Changes to a 68-residue minibinder against a Streptomyces terminase small subunit, trial by trial

Target, terminase small subunit (unclassified Streptomyces; possibly one domain of it): MAVKKKVDEYRERLIFQYASAGLGLSPNDLLNIEQAAHHLAEAESLDNRVRRDGVMIEGGNRKGMQVMNPLIEEARKQRTSASALLNRIEIPESAGGTRKLTRSEQNRKNASRRYQ
Starting binder, 68 residues: SNPRRLSAEVLIAAYRYYLRNGGTLDPEGRARIISVTGMSREELREVLSEEKDEDAEEFIDALFAEKQ

Predicted structure:
């Protein structure tokens, strides 16, 4: 499958979206975007295969048994990997945006509230 | 990497996406792309010199367009 053209399309879309939002992208941000684009292109390829083969497919050792297409979960894993990379691209806080708490910070805050 | 080179990479990516999506940019997106790249018309032409000239000039004009 010629995934490289799709990778370029996802990379360019992401760069356009960040630039049109006014974000200056560092070299590390561009590397993260490229890797995310690879994951997104793969996820789309897997979705296309699911569309062709079906959400439910014949199961392994029994004729007529239906199981969920395992490529659905693989596509989800690819999108999760892309999201993790893109979450590393921070929005400048000096631009008036509210910084989101990390998972660790959220858990600490919840724990301290418990003893008040 | 060189900040000019980084801006050129961003500009080329934005241009290719613009073409792929039918040449639509809202005025706020245009202003932000100019701000992020920090380039003049001449610099934009140089960066896009290996792309199709008529499409590149249309994009550059769209970036600098003001409501008349």
């Amino acid at each position: 499958m010629a995934v490289k053209k799709k990778v370029d399309e996802y990379r360019e879309r992401l760069i356009f979206q960040y630039a049109s939002a006014g974000l200056g992208l560092s070299p590390n941000d561009l590397l993260n975007i490229e890797q995310a684009a690879h994951h997104l292109a793969e996820a789309e390829s897997l979705d296309n295969r699911v569309r062709r083969d079906g959400v439910m497919i014949e199961g392994g050792n029994r004729k007529g048994m239906q199981v969920m297409n395992p490529l659905i979960e693989e596509a989800r894993k690819q999108r999760t990997s892309a999201s993790a990379l893109l979450n590393r691209i921070e929005i400048p806080e000096s631009a008036g945006g509210t910084r989101k708490l990390t998972r660790s910070e959220q858990n600490r805050k919840n724990a301290s509230r418990r003893y008040q | 990497s060189n900040p000019r080179r980084l801006s050129a990479e961003v500009l080329i990516a934005a241009y290719r996406y613009y073409l792929r999506n039918g040449g639509t940019l809202d005025p706020e997106g245009r202003a932000r792309i100019i701000s992020v790249t920090g380039m003049s018309r001449e610099e934009l032409r140089e960066v896009l010199s290996e792309e199709k000239d008529e499409d590149a000039e249309e994009f550059i004009d769209a970036l600098f367009a003001e409501k008349q």

Terminase small subunits help viruses recognise their own DNA for packaging. The site here combines target helix residues (Glu9, Arg11, Glu12, Arg13, Ile15, Phe16, Ala19, Ser20, Ala21, Pro27, Leu30, Ser104) with a loop running from Gly22 to Ser26. Everything below about structure or binding is computed; none of it is an experimental finding.

The starting binder uses two helices. On helix 1, Leu6, Val10, Ala13 and Tyr17 lie against the target, while Glu9 pairs with target Arg11, and Arg16 and Arg20 pair with target Glu12. On helix 2, Arg32, Ile33 and Val36 cover target residues 16 to 22. Leu25, in the loop between the helices, touches target Phe16. Each trial edits the best design so far, which I call the template.

1. Under E9D with G29D, predicted binding to the target is worse, so the template stays as it was. Binder Glu9 forms a salt bridge with target Arg11, and Gly29 on helix 2 only grazes target Ser20. With both changes the model no longer settles on a placement. Asp keeps the charge at position 9 but is shorter, which may weaken its reach, and the new charge at 29 may also hurt; the pair can't be separated.

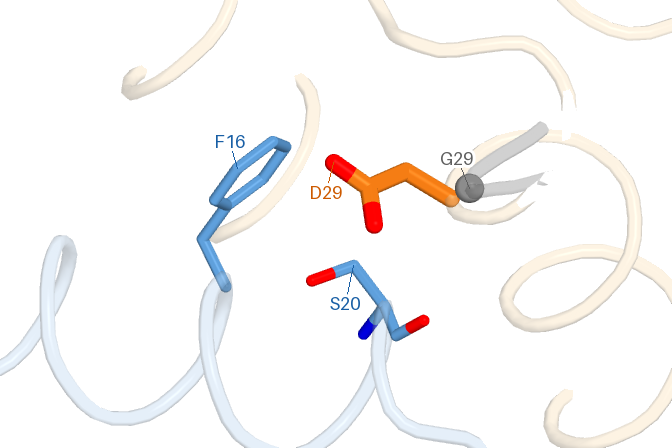
Close-up of G29D laid onto the earlier design's pose, with the old side chain gray, the new one orange, and target residues Phe16 and Ser20 blue. In every panel, a dashed line is a polar contact in that particular model; the discussion ignores those that don't recur across predictions.

2. The modelled entry for V36F lists its effect on binding as unfavorable, and the template is kept. Val36 sits on helix 2 against target Gly22. With Phe there, the binder has no reliable predicted position. This is a single change, so the result belongs to it: Phe is much bulkier than Val, and probably too large for this spot.

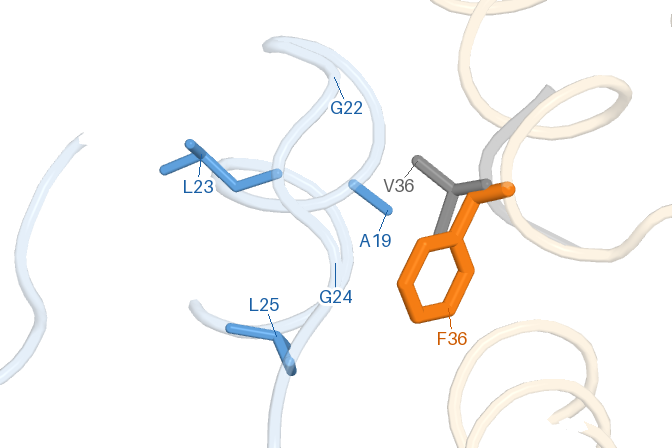
V36F laid onto the earlier design's pose, near target residues Ala19, Gly22, Leu23, Gly24 and Leu25.

3. Predicted binding, given A14T and A31S, rises by a large margin, and both changes go into the template. Ala14 on helix 1 makes only marginal contact with target Phe16; Thr14 rests firmly against it. Position 31, on helix 2, has no lasting target contact as Ala or as Ser, and Ile33 loses its contact with Phe16. The larger Thr side chain plausibly helps, but the two changes were never tried apart.

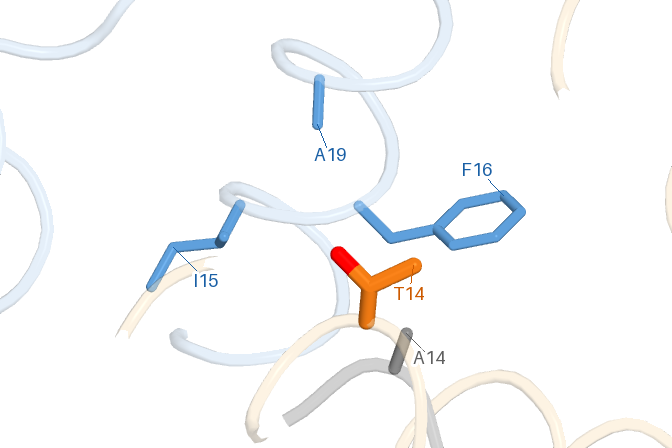
Close-up of A14T with target residues Ile15, Phe16 and Ala19.

4. R32N is likely, by prediction and relative to the template, beneficial for binding the target, and it is carried forward. Arg32 on helix 2 hydrogen-bonds to the backbone of target Ser20 and covers Ser20, Ala21 and Gly22. Asn32 keeps all of that, while Ile33 loses Ser20 and Val36 loses Leu23. The contacts therefore don't explain the gain; perhaps a smaller, uncharged polar group simply suits the spot better.

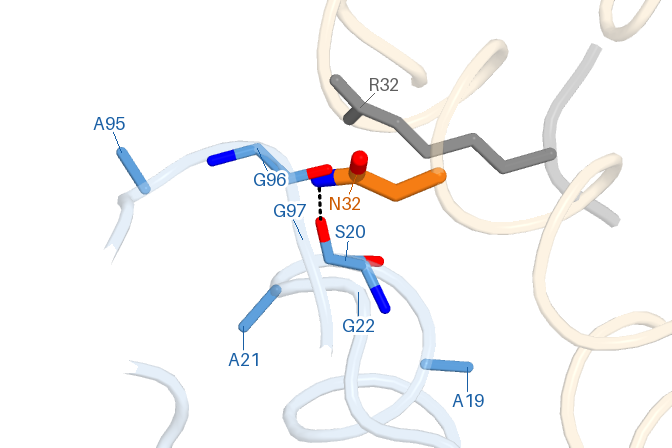
Close-up of R32N with target residues Ala19, Ser20, Ala21, Gly22, Ala95, Gly96 and Gly97.

5. If V10I and Y17F are engineered in together, the model expects the target to find this binder a much looser partner. The template is unchanged. Val10 touches target Ile15, and Tyr17 spans target Glu12, Arg13 and Phe16, all from helix 1. With the pair in place, no dependable pose emerges. Phe lacks the hydroxyl of Tyr, which may matter, but this trial can't say which change is responsible.

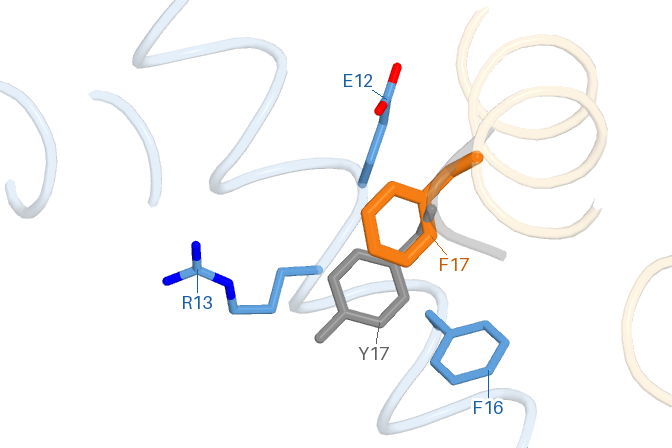
Close-up of Y17F with target residues Glu12, Arg13 and Phe16.

6. Under E9L with N32Q, predicted binding is far worse, and the template stands. Binder Glu9 both touches and pairs with target Arg11; Asn32 holds the Ser20 backbone. The model can't place the double variant with confidence. Leu cannot form a salt bridge, a likely part of the problem, though the longer Gln at 32 may contribute too.

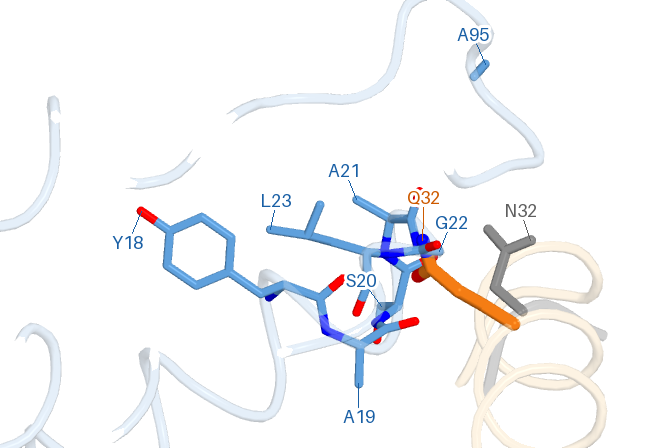
N32Q laid onto the earlier design's pose, near target residues Tyr18, Ala19, Ser20, Ala21, Gly22, Leu23 and Ala95.

7. The computed entry for E9Y with N32V lists a strongly unfavorable effect on binding; neither change is kept. The same two positions are involved: Glu9 facing target Arg11, and Asn32 over target Ser20, Ala21 and Gly22. Again the predicted placement falls apart. Tyr has no negative charge for Arg11 and Val has no side-chain hydrogen bond to offer Ser20, so either loss could plausibly be the cause.

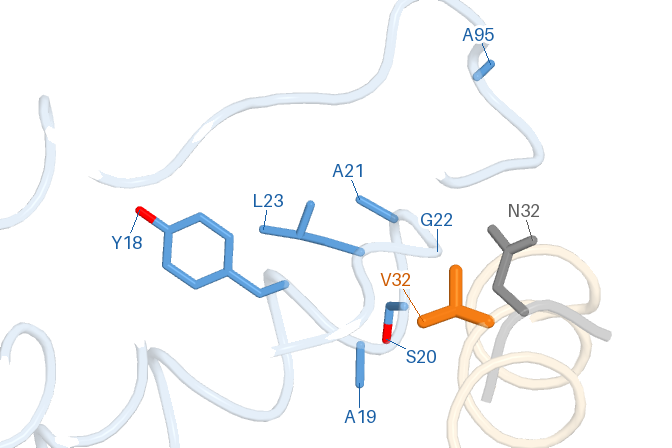
N32V laid onto the earlier design's pose, near target residues Tyr18, Ala19, Ser20, Ala21, Gly22, Leu23 and Ala95.

8. Predicted binding, given A13Y and N32E, drops sharply, and the template holds. Ala13 on helix 1 nestles against target Glu12 and Ile15, while Asn32 keeps its place at Ser20. The variant has no trustworthy pose. Tyr is far larger than Ala and may not fit at 13, and Glu brings a charge to 32; the trial doesn't tell the two apart.

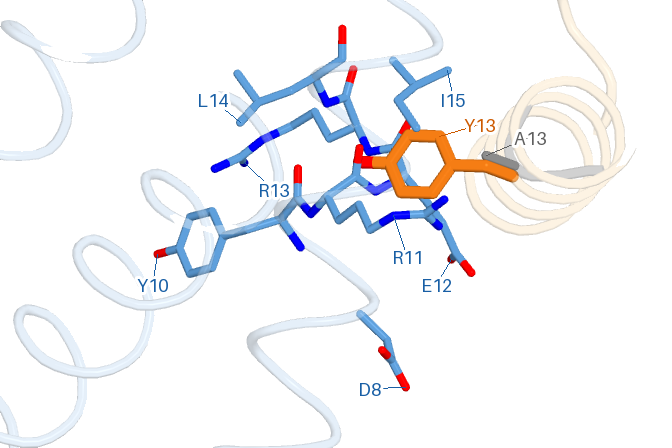
A13Y laid onto the earlier design's pose, near target residues Asp8, Tyr10, Arg11, Glu12, Arg13, Leu14 and Ile15.

9. P3Q with V10I is likely, in the model and relative to the template, beneficial for binding the target, and both changes are carried forward. Position 3, near the start of helix 1, has no steady target contact before or after. Ile10 keeps the contact with target Ile15 that Val10 had. Ile is slightly larger and more greasy, which may help against another Ile, but P3Q could equally share the credit.

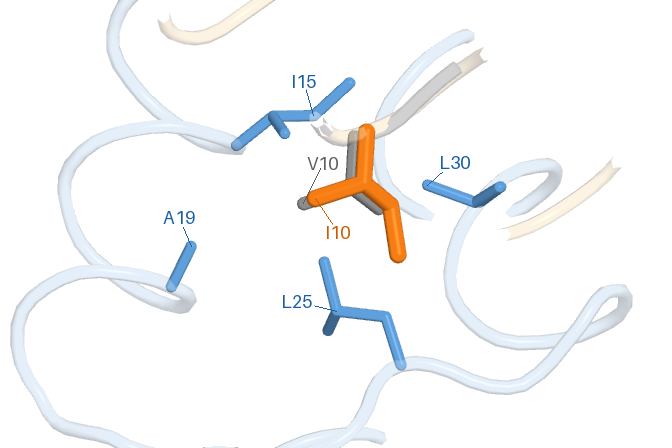
Close-up of V10I with target residues Ile15, Ala19, Leu25 and Leu30.

10. If A13S and N32F are engineered in, the target is predicted to find the binder a far looser partner. The template remains. Ala13 sits by target Glu12 and Ile15, and Asn32 by Ser20, Ala21 and Gly22; with both replaced, the model gives no firm placement. Phe is bulky and can't replace the hydrogen bond from Asn, so it is the likelier suspect, though not a proven one.

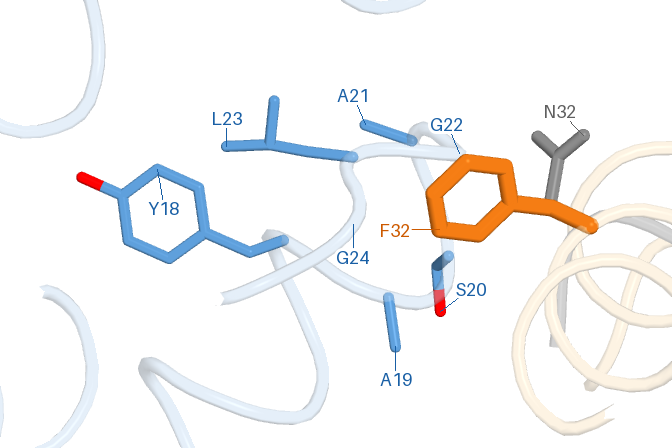
N32F laid onto the earlier design's pose, near target residues Tyr18, Ala19, Ser20, Ala21, Gly22, Leu23 and Gly24.

11. Under Y17F with Y18V, predicted binding to the target is far worse, so nothing is carried over. Tyr17 covers target Glu12, Arg13 and Phe16; its neighbour Tyr18 has no steady target contact. The variant's pose is unreliable. Two Tyr hydroxyls and one aromatic ring are gone, and the trial alone doesn't show which loss counts.

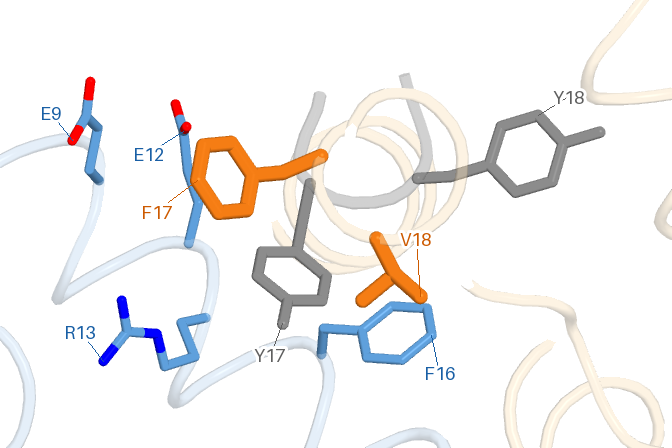
Y17F and Y18V laid onto the earlier design's pose, near target residues Glu9, Glu12, Arg13 and Phe16.

12. The predicted entry for Y18V alone lists its effect on binding as null, and the template is retained. Val18 does pick up a contact with target Phe16 that Tyr18 lacked, yet the prediction barely moves. One extra contact between greasy side chains seems to add little here. By itself, then, Y18V doesn't account for the collapse in trial 11.

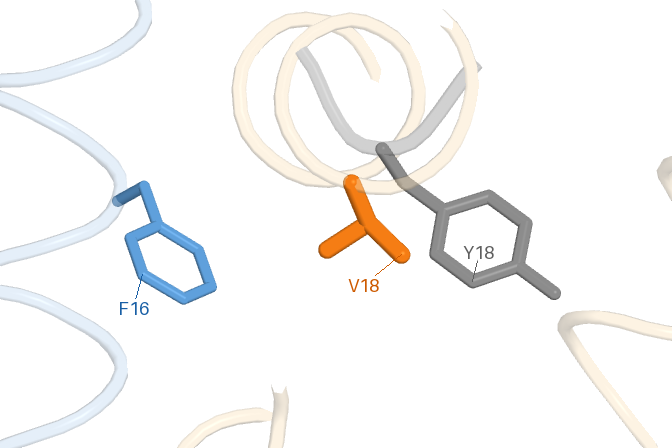
Close-up of Y18V with target residue Phe16.

13. Predicted binding, given L6A and Y17F, stays level, and the template doesn't change. Leu6 at the start of helix 1 touches target Ser26, Pro27 and Leu30; Ala6 keeps only Pro27. Phe17 retains all three contacts of Tyr17. Elsewhere Ile10 gains target Leu25 and Leu30, and Gln3 gains a hydrogen bond to the Leu25 backbone, while Glu9 no longer lies against Arg11. These gains may offset the smaller side chain at 6.

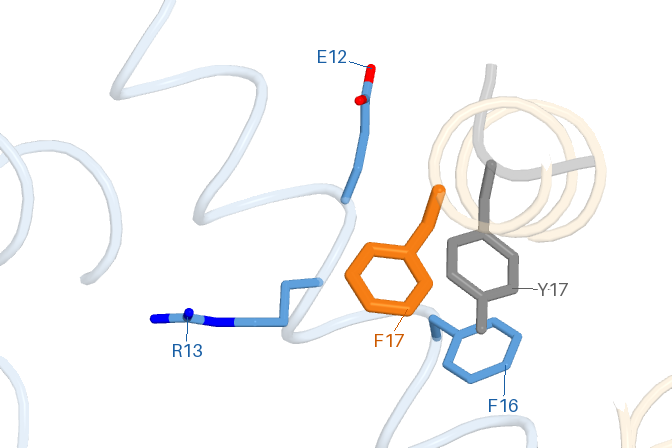
Close-up of Y17F with target residues Glu12, Arg13 and Phe16.

14. N2A with Y17F is likely, as modelled against the template, strongly detrimental to binding the target; the template stays. Asn2 has no steady target contact, and neither does Ala2. This time the whole binder shifts: Phe17 loses its contacts, and Glu9 loses target Arg11 completely. The contacts show what is lost but not why the shift happens.

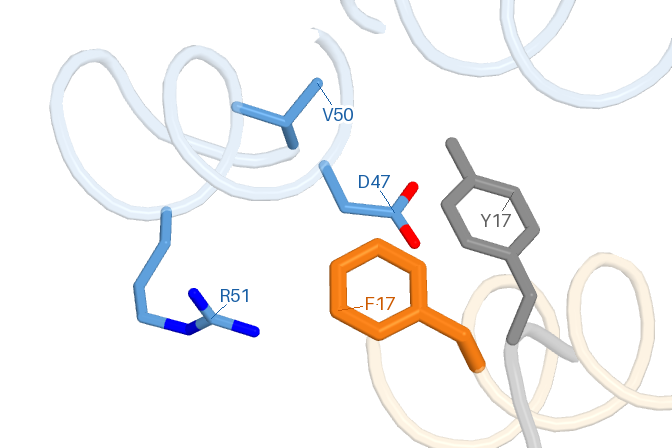
Close-up of Y17F, with the old binder laid onto the new pose, near target residues Asp47, Val50 and Arg51.

15. If Y17F and L25I are engineered in, the target is predicted to find the binder an unchanged partner. The template is kept. Phe17 still covers target Glu12, Arg13 and Phe16, and Ile25 in the loop still touches Phe16 as Leu25 did. Leu and Ile are similar in size and greasiness, which probably explains why that swap is tolerated.

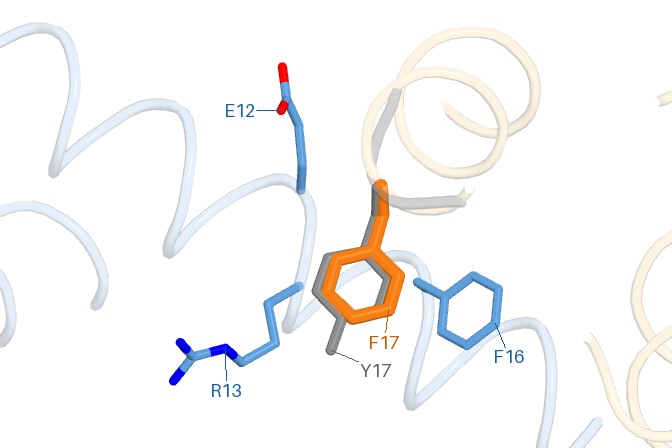
Close-up of Y17F with target residues Glu12, Arg13 and Phe16.

16. Under L6M with Y17R, predicted binding is far worse, and the template survives. Leu6 lies against target Ser26, Pro27 and Leu30, and Tyr17 against Glu12, Arg13 and Phe16. The model finds no convincing pose for the pair. Arg17 gives up the aromatic ring and puts a positive charge near target Arg13, a plausible source of repulsion, though L6M is also in play.

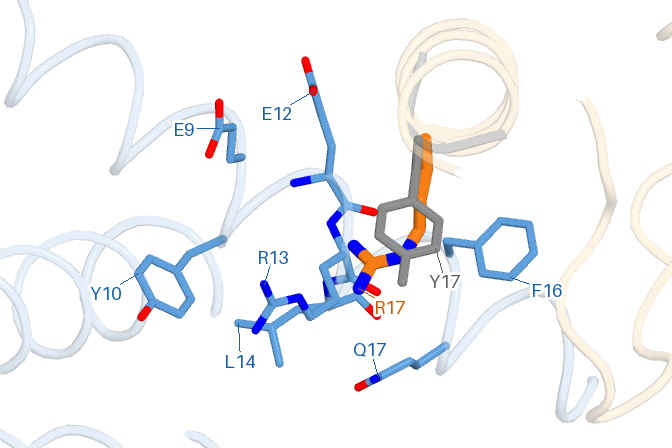
Y17R laid onto the earlier design's pose, near target residues Glu9, Tyr10, Glu12, Arg13, Leu14, Phe16 and Gln17.

17. The modelled entry for A65K lists its effect on binding as null, so the template is unchanged. Position 65 lies in a loop near the end of the chain and has no steady target contact with either residue. A side chain that doesn't meet the target would be expected to matter little, even when it gains a charge.

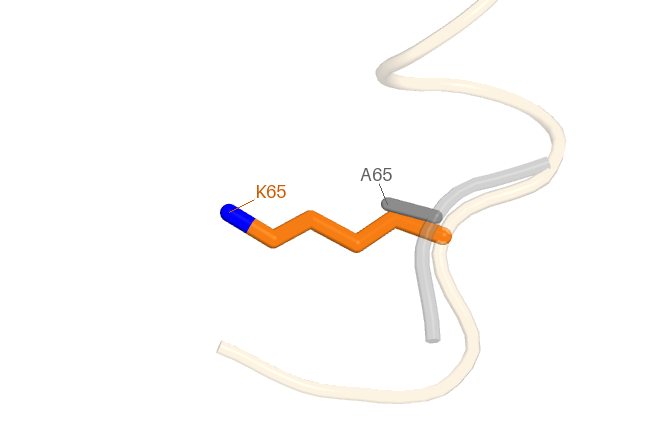
Close-up of A65K, with the old binder laid onto the new pose; no target residue is close enough to be drawn.

18. Predicted binding, given I10V and N32R, drops, and the template keeps Ile10 and Asn32. Val10 still touches target Ile15, and Arg32 still bonds to the Ser20 backbone and covers Ser20, Ala21 and Gly22. The one listed loss is Glu9 resting against target Arg11, though their salt bridge isn't reported lost. The result agrees with trials 4 and 9, where the opposite swaps were favored; the contacts alone explain little.

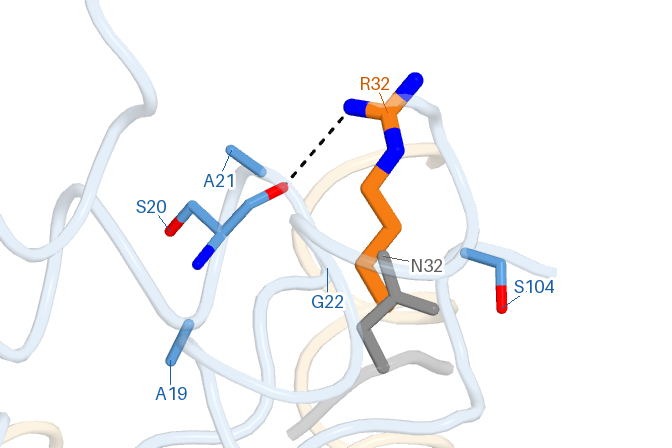
Close-up of N32R with target residues Ala19, Ser20, Ala21, Gly22 and Ser104.

19. Y17K with R20K is likely, by prediction and relative to the template, highly detrimental to binding the target, and neither is kept. Tyr17 covers Glu12, Arg13 and Phe16 on the target; Arg20 touches target Glu9 and pairs with target Glu12. The variant has no settled pose. Lys keeps the charge at 20, so losing the aromatic ring at 17 may be the greater harm, but the trial doesn't isolate it.

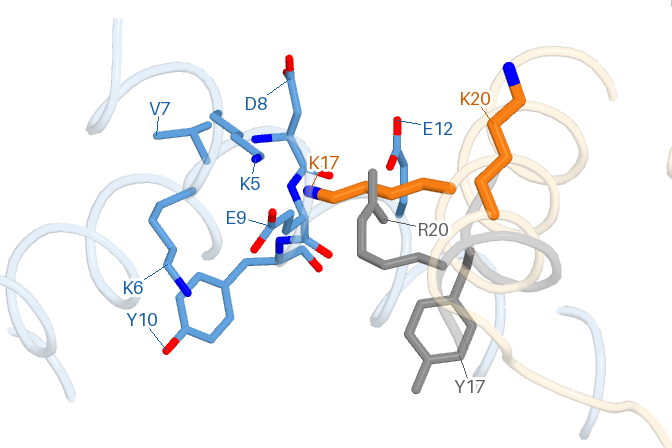
Y17K and R20K laid onto the earlier design's pose, near target residues Lys5, Lys6, Val7, Asp8, Glu9, Tyr10 and Glu12.

The best design is therefore the template from trial 9, carrying P3Q, V10I, A14T, A31S and R32N, and it is predicted to bind far better than the start.

Final binder: SNQRRLSAEILIATYRYYLRNGGTLDPEGRSNIISVTGMSREELREVLSEEKDEDAEEFIDALFAEKQ

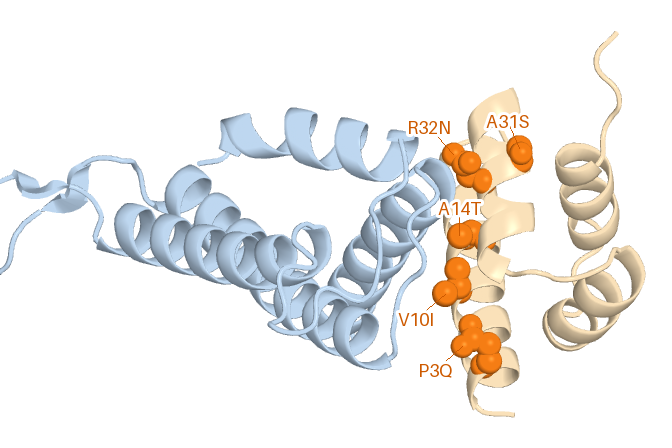
The whole final complex, target pale blue and binder pale orange, with side chains that differ from the start as orange spheres.

What does this target want from a binder? The predictions favor a greasy strip on helix 1, facing target Ile15, Phe16 and Leu30, flanked by charges that match the target's own. Ile at 10 and Thr at 14 both arrived in favored pairs, so their individual shares are uncertain. Ala13 is best left small: Tyr and Ser there both appeared in failed pairs, never alone. Leu6 looks helpful but not strictly essential, since Ala was tolerated alongside Y17F.

Position 17 favors an aromatic. Phe held level in two pairs and failed badly in three, so Tyr is the safer choice; Lys and Arg appeared only in pairs that failed. Glu9 suits target Arg11, and no pair replacing it with Asp, Leu or Tyr did well. Arg16 and Arg20 suit target Glu12, though 16 was never varied and 20 only together with 17.

On helix 2, position 32 favors Asn, small, polar and uncharged. It beat Arg in a clean single change, while Gln, Val, Glu and Phe all came in failing pairs. Val36 should stay modest in size, because Phe alone was predicted worse. Positions without steady target contact, such as 65, offer little to gain by themselves. Above all, the predictions advise against bulk near target Gly22 and against giving up the charge pairing with target Arg11.